# Side-chain replacements in a minibinder against a LiaF-like domain

The target is the cell wall-active antibiotics response LiaF-like C-terminal domain-containing protein from a Chloroflexota bacterium.

Target sequence: MEVDIDSMAAGWDLDLRNVNVRRLSVEGAVVDLKIQLPISAGETQVDVAAGVANVELVVPGGVSANIEIDSPLGSTQVDPNRFVETQEGFRSIRYSETGHRVDIDVEALSANVTVN

Starting 70-residue minibinder: SIAARYLREVYKDDPDLQRLIPVLFDLNDVLQEVGGDSEGFKKVEDMAAPYADLIARELGKFRAYRRANN

Computed backbone of the complex, before any changes:
Amino acid sequence: MEVDIDSMAAGWDLDLRNVNVRRLSVEGAVVDLKIQLPISAGETQVDVAAGVANVELVVPGGVSANIEIDSPLGSTQVDPNRFVETQEGFRSIRYSETGHRVDIDVEALSANVTVN
Amino acid sequence: SIAARYLREVYKDDPDLQRLIPVLFDLNDVLQEVGGDSEGFKKVEDMAAPYADLIARELGKFRAYRRANN
């Protein structure tokens, strides 16, 4: 399943834990997005593009995440017991390419990203 | 990072971005205060509406910078 959201302002609280989603794309001038990511959907891609983005990602246990954040302004909060810093963002400590995984790309002028 | 380089190299020569940054901070502050409340998010929409075209242009410039530099 692929989902595209494009509006001037978007406020979404999505529970995808039991949804087979391959791609979610959210764009807007202001984006406020809370996502509980899929538990067993194989590979999921999430793309966010915004002027101002506030993004909360809930990564289920047993799911590998790779998170890229490109934003001149803003902050990122992650649990250091679950994620390690990479050159362009964060990745699960025990990242597995053969299990269920999520790939997240946040591109904004100002982004505040929380990863739980 | 590309974003950090963008601030160092582009911000000083972009008056539109210089004017927009305080607006981005104000929008973010209100967004954090409203905490997902639907009426509060309407306030954010109303604040952003006059700047929507400027935001789109400046985001587009940053996206183009990213493509050209990686």

Every structure and binding effect described here is computed rather than measured.

The four-helix binder covers a surface made mostly of β-strands. Its helices 2 and 3 lie over target V30, D32, V52 and N54, while helix 1 meets the target loop containing P72. Helix 4 runs from target M8 to an acidic patch around target D70 and E107. Each design is made from the running best, initially the starting sequence, and its replacements are carried forward only where stated.

## 1. A3T+E58K

Binder A3 rests on target S71 and P72, and binder E58 grazes target L109. The predicted effect of A3T+E58K on binding, judged against the running best, is a reduction. Both new residues keep the same partners, so the contacts do not explain the loss.

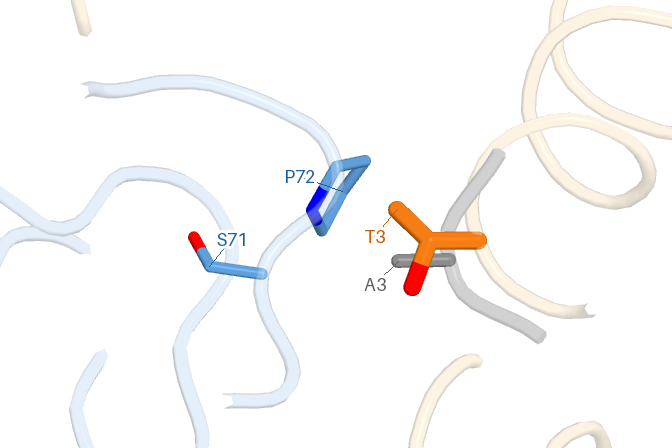
Binder A3T beside target S71 and P72, with the old side chain gray, the new one orange and target residues blue. In every panel, a dashed line is a polar contact in that particular model; the text counts only contacts that most of the models share.

## 2. L7F+Q32L+I55W

Binder L7 lies against target P72, binder Q32 brushes target N112, and binder I55 meets target A29. Together, these replacements decrease the binder's predicted affinity. W55 spreads over target M8, G28, A29, A50 and G51, F7 adds target L109, and L32 reaches target D32 and N54. The pose shifts, however, and helix 2 loses target L73, suggesting that the added bulk displaces the binder.

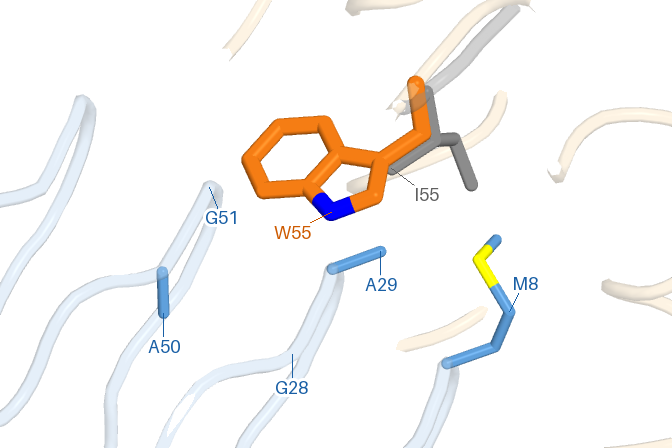
I55W with target M8, G28, A29, A50 and G51, the old binder laid onto the new pose.

## 3. A52L+Y65F

In helix 4, binder A52 touches target M8, while Y65 has no stable partner on the target. Checked in silico, A52L+Y65F looks like a wash. L52 stays on target M8, and F65 remains outside the interface. The larger leucine appears to be tolerated beside the flexible methionine.

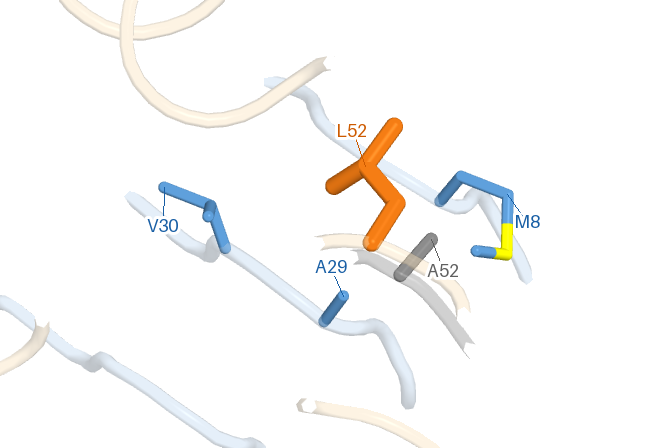
A52L with target M8, A29 and V30.

## 4. A52L+D53P+G60P

Of these helix 4 positions, only A52 steadily contacts the target, at M8. The modelled interface after A52L+D53P+G60P is plausibly far less stable. L52 retains target M8, and neither proline engages the target. Proline lacks the amide hydrogen needed for helical hydrogen bonding, so a disturbed helix 4 is the likely cause.

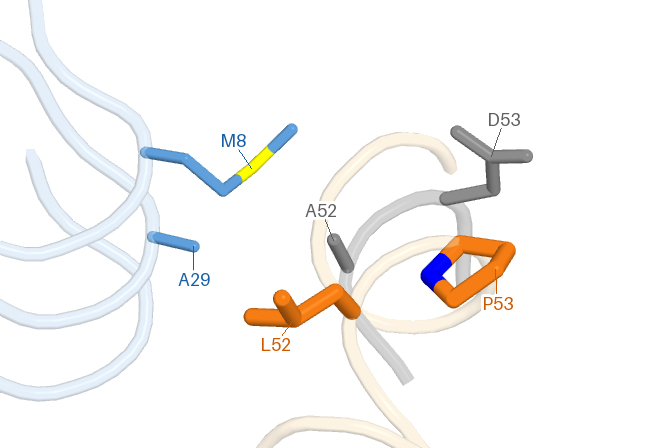
A52L and D53P with target M8 and A29.

## 5. A52L+D53P+E58F

Binder A52 sits on target M8, binder E58 skims target L109, and binder D53 makes no lasting contact. Given these replacements, the binder is expected to bind far worse. The contacts at these positions are unchanged. Since A52L was tolerated in design 3, suspicion falls on D53P, shared with design 4, although it is not isolated.

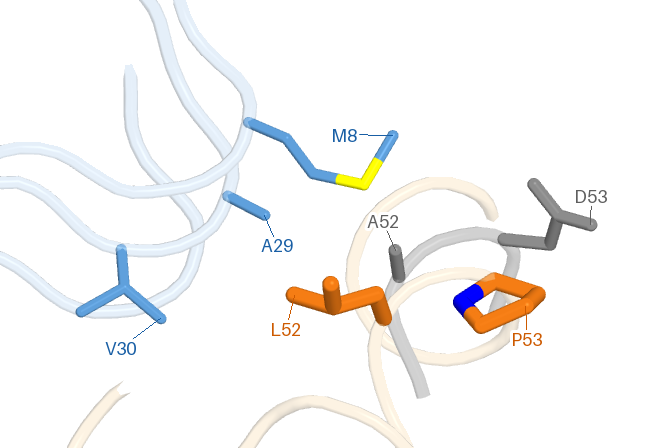
A52L and D53P with target M8, A29 and V30.

## 6. A3G+I21V

Binder A3 lies against target S71 and P72, and I21 in helix 2 against target L73. The computed effect of A3G+I21V on binding is an improvement, and this becomes the running best. G3 only brushes its former partners, V21 keeps target L73, and binder L7 now reaches that leucine too. Smaller side chains may let the target loop settle more comfortably against helices 1 and 2.

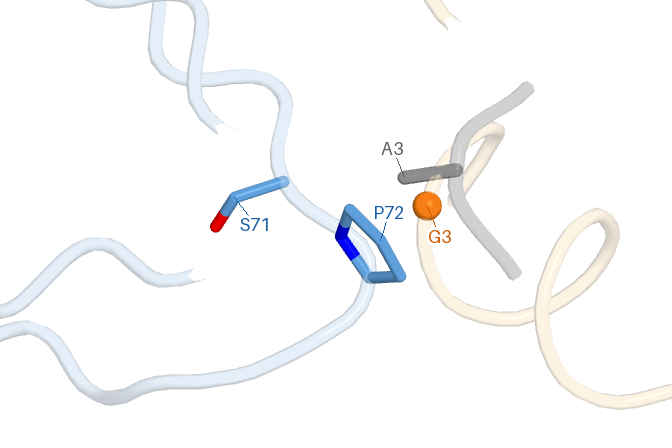
A3G with target S71 and P72.

## 7. E45I+A48V

In helix 3, E45 contacts target M8 and A9, while A48 lightly touches target M8 and V30. The E45I+A48V change leaves predicted affinity about the same. V48 fits more closely against its partners as I45 loosens from its own, so the two effects may cancel.

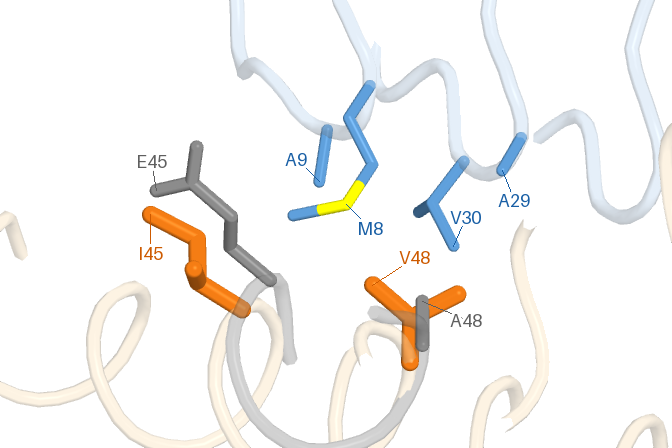
A48V and E45I with target M8, A9, A29 and V30.

## 8. F41M+E58D+R66W

Binder F41 covers target A9, A10, G11, V30 and D32. Binder E58 grazes target L109, and binder R66 forms salt bridges with target E68, D70, D105 and E107. In silico, the combination looks like a downgrade. D58 gains closer contact with target L109, but M41 keeps only target A9 and A10, and W66 rests on target D70 without any salt bridge. Lost aromatic coverage and lost charge pairing are both plausible causes.

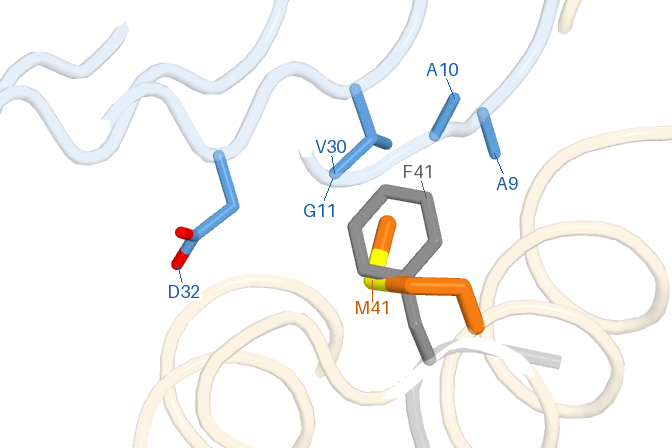
F41M with target A9, A10, G11, V30 and D32.

## 9. L24Q+L31F

In helix 2, L24 nestles against target V52 and L109, and L31 against target D32 and N54. After L24Q+L31F, the interface is predicted to be much less stable. Q24 trades its nonpolar partners for a hydrogen bond to target S110, while F31 adds target A53. The hydrogen bond probably cannot repay the lost hydrophobic packing, though the larger ring may also contribute.

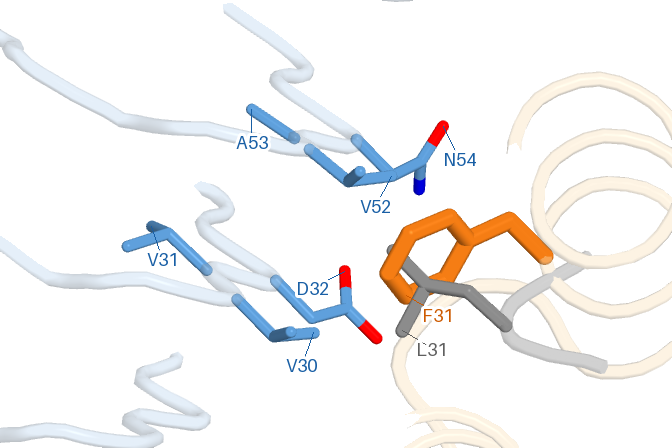
L31F with target V30, V31, D32, V52, A53 and N54.

## 10. Y6L+R63K

Binder Y6 skims target P72, and binder R63 pairs with target E27 and E107. With Y6L+R63K, the binder is expected to bind much as before. L6 settles onto target P72. K63 keeps the salt bridge to target E27 and still touches E107, though without bridging to it, so retaining the positive charge may be enough.

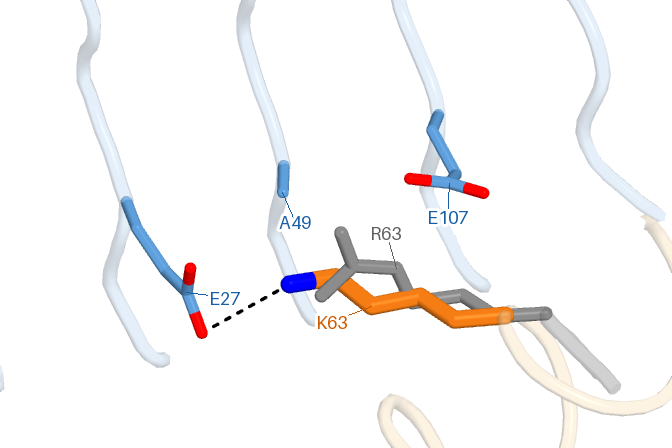
R63K with target E27, A49 and E107.

## 11. Y6F+A49R

Binder Y6 and A49 make only glancing contact, with target P72 and M8 respectively. The predicted effect of Y6F+A49R is improved binding, and both are carried forward. R49 lies against target M8, F6 brushes target L109, and the backbones of binder G3 and G36 gain hydrogen bonds to target D70 and D32. Arginine's long aliphatic stem may cover the methionine better than alanine can, but either replacement could be responsible.

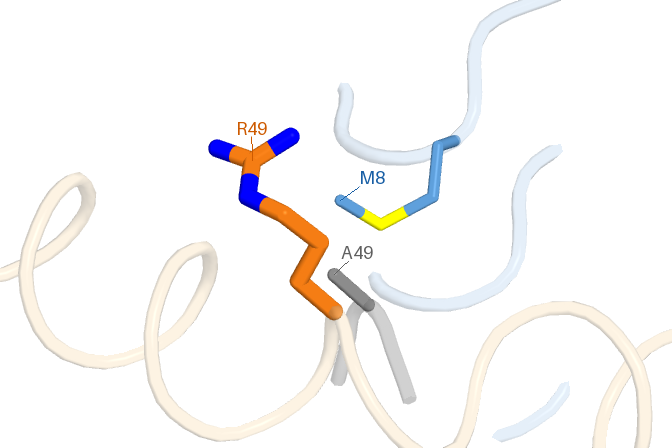
Binder A49R with target M8.

## 12. Q32N+A48E

Binder Q32 rests on target N112, and binder A48 just reaches target M8 and V30. The Q32N+A48E change sharply decreases modelled affinity. The shorter N32 only grazes target N54 and N112, while E48 presses against target A9 and V30. A carboxylate on this nonpolar surface is probably costly to desolvate, and binder G36 also loses its hydrogen bond.

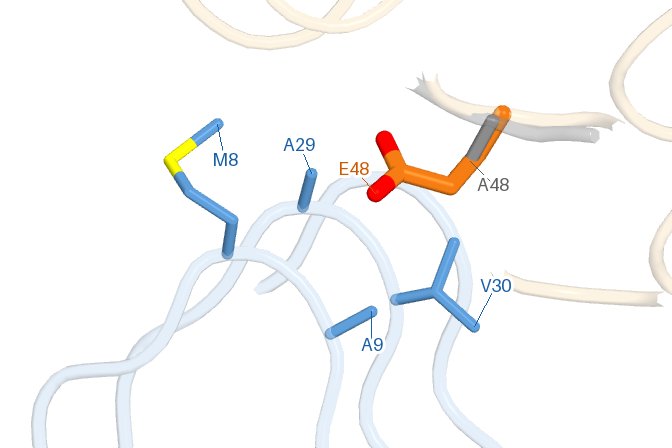
A48E with target M8, A9, A29 and V30.

## 13. G35A+A52L+E58R

Binder G35, in a loop, has no steady partner, whereas binder A52 touches target M8 and binder E58 skims target L109. Computationally, the combination looks like an upgrade, and it becomes the running best. A35 now meets target N54, while L52 and R58 keep the earlier contacts. Binder N28 gains a hydrogen bond to the target S110 backbone, and binder I55 reaches target G51. Since A52L brought no gain in design 3, the new methyl at 35 or the charge reversal near an acidic target may matter more.

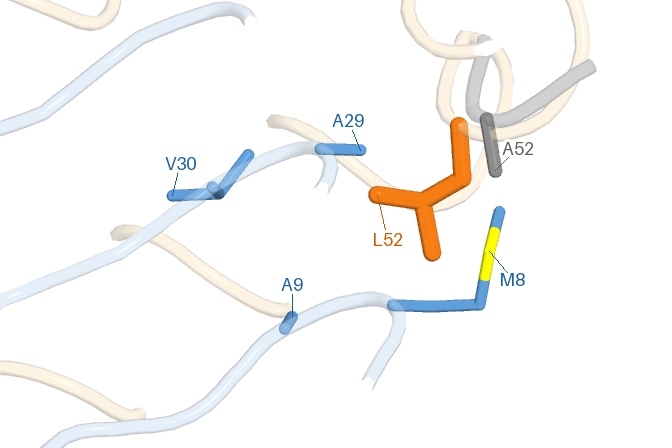
A52L with target M8, A9, A29 and V30.

## 14. F6L+R63H

Binder F6 brushes target L109, while binder R63 bridges target E27 and E107 and lies against target A49. The computed interface after F6L+R63H is far less stable. L6 has no lasting contact. H63 touches target D70 and E107 and hydrogen-bonds to the target A108 backbone, but forms no salt bridge. Design 10 tolerated L6 alongside K63, which points to the lost charge, since histidine is mostly neutral.

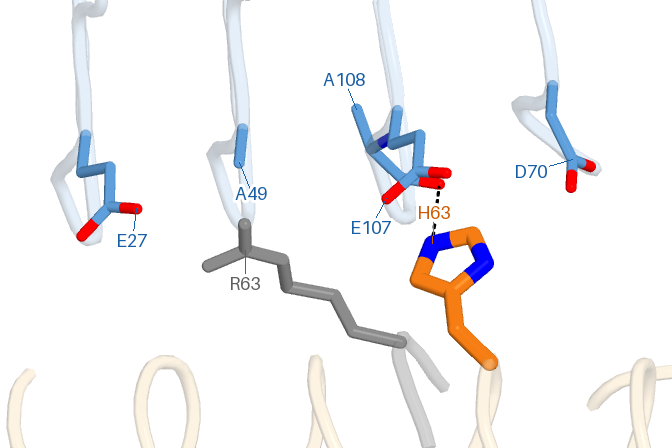
R63H with target E27, A49, D70, E107 and A108.

## 15. L31M+G36D+E45S

Binder L31 covers target D32, V52, A53 and N54, the binder G36 backbone bonds to target D32, and binder E45 grazes target A9. Given these replacements, the binder is predicted to bind far worse. No reliable pose emerges, so the new contacts are unknown. Repulsion between binder D36 and target D32 is one possibility.

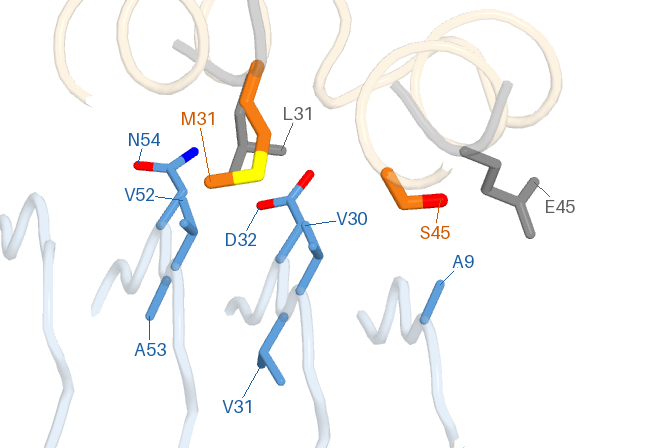
L31M and E45S with target A9, V30, D32, V52, A53 and N54.

## 16. F25V+L59I

Binder F25 lightly touches target L73, and binder L59 sits on target A50 and G51. The modelled effect of F25V+L59I on binding is a reduction. V25 loses contact, and although I59 keeps the same partners, nearby binder I55 loses target G51. Both new residues are β-branched, which may suit these helices less well.

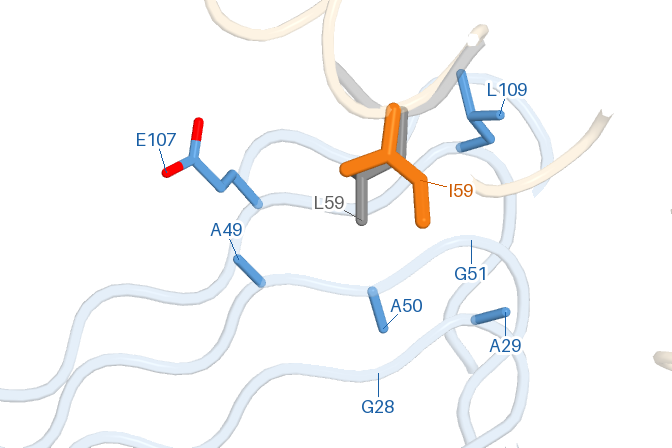
L59I with target G28, A29, A49, A50, G51, E107 and L109.

## 17. I2T+K12P+G60E

Binder I2 skims target D70, while binder K12 and G60 have no regular contact with the target. These replacements do not appreciably alter predicted affinity. The contacts are also unchanged. This proline falls in a loop, which probably explains why it is accommodated more easily than those in helix 4.

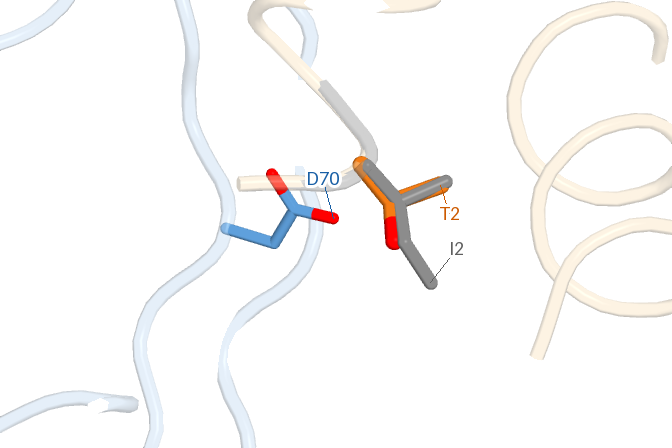
I2T with target D70.

## 18. V21I+E45Q

Binder V21 rests on target L73, and binder E45 brushes target A9. Checked in silico, V21I+E45Q looks about even with the running best. I21 touches target L73 only lightly, and Q45 hydrogen-bonds to the target A9 backbone. The effects may offset each other, or both may be small.

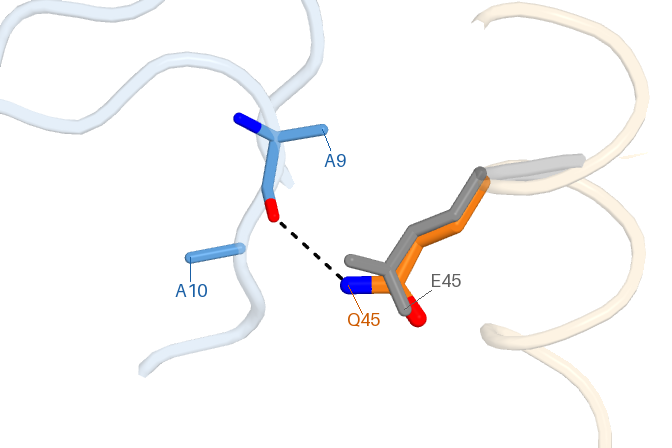
E45Q with target A9 and A10.

## 19. L7F+F62E

Binder L7 contacts target P72 and L73, and binder F62 lies against target P72, A108 and L109. After L7F+F62E, the predicted interface is much less stable. F7 retains only target L73 and E62 only target L109, while binder G3 and N28 lose hydrogen bonds. Glutamate probably suits this nonpolar spot poorly, especially beside the acidic patch, although L7F, also present in design 2, may share the blame.

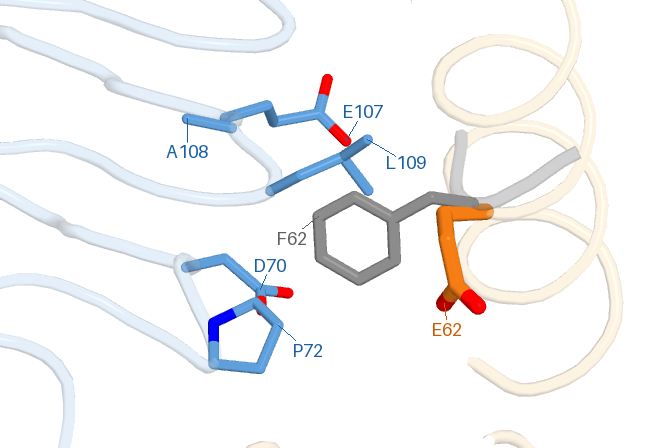
F62E with target D70, P72, E107, A108 and L109.

## The final design and what the target favors

The overall best is design 13, which carries A3G+Y6F+I21V+G35A+A49R+A52L+E58R and is predicted to bind far better than the start, with a confidently modelled interface.

Final sequence: SIGARFLREVYKDDPDLQRLVPVLFDLNDVLQEVAGDSEGFKKVEDMARPYLDLIARRLGKFRAYRRANN

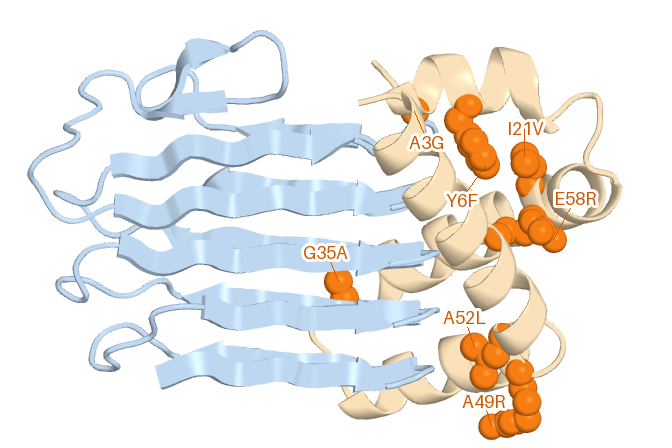
The final complex, with the target pale blue, the binder pale orange and side chains that differ from the start as orange spheres.

The predictions favor a hydrophobic center bordered by positive charge, although each position's role is inferred from combined replacements. At the center, binder L24, L27 and L31 surround target V52, and binder I55 and L59 cover target A29, A50 and G51. Aromatic rings suit binder position 41, over target A9, A10 and V30, and position 62, against target P72, A108 and L109. Binder R63, R66 and R67 pair with the acidic patch of target E27, D70 and E107, and lysine appears acceptable at 63.

Around the edges, the predictions favor small residues at binder positions 3, 35 and 36, aliphatic ones at 7 and 21 beside target L73, and longer side chains at 49 and 52 against target M8. Binder N28 supplies hydrogen bonds to target S110 and N112.

They disfavor proline within helix 4, bulk that shifts the pose, a polar residue at binder position 24, acidic residues at 36, 48 or 62, and loss of positive charge at 63 or 66.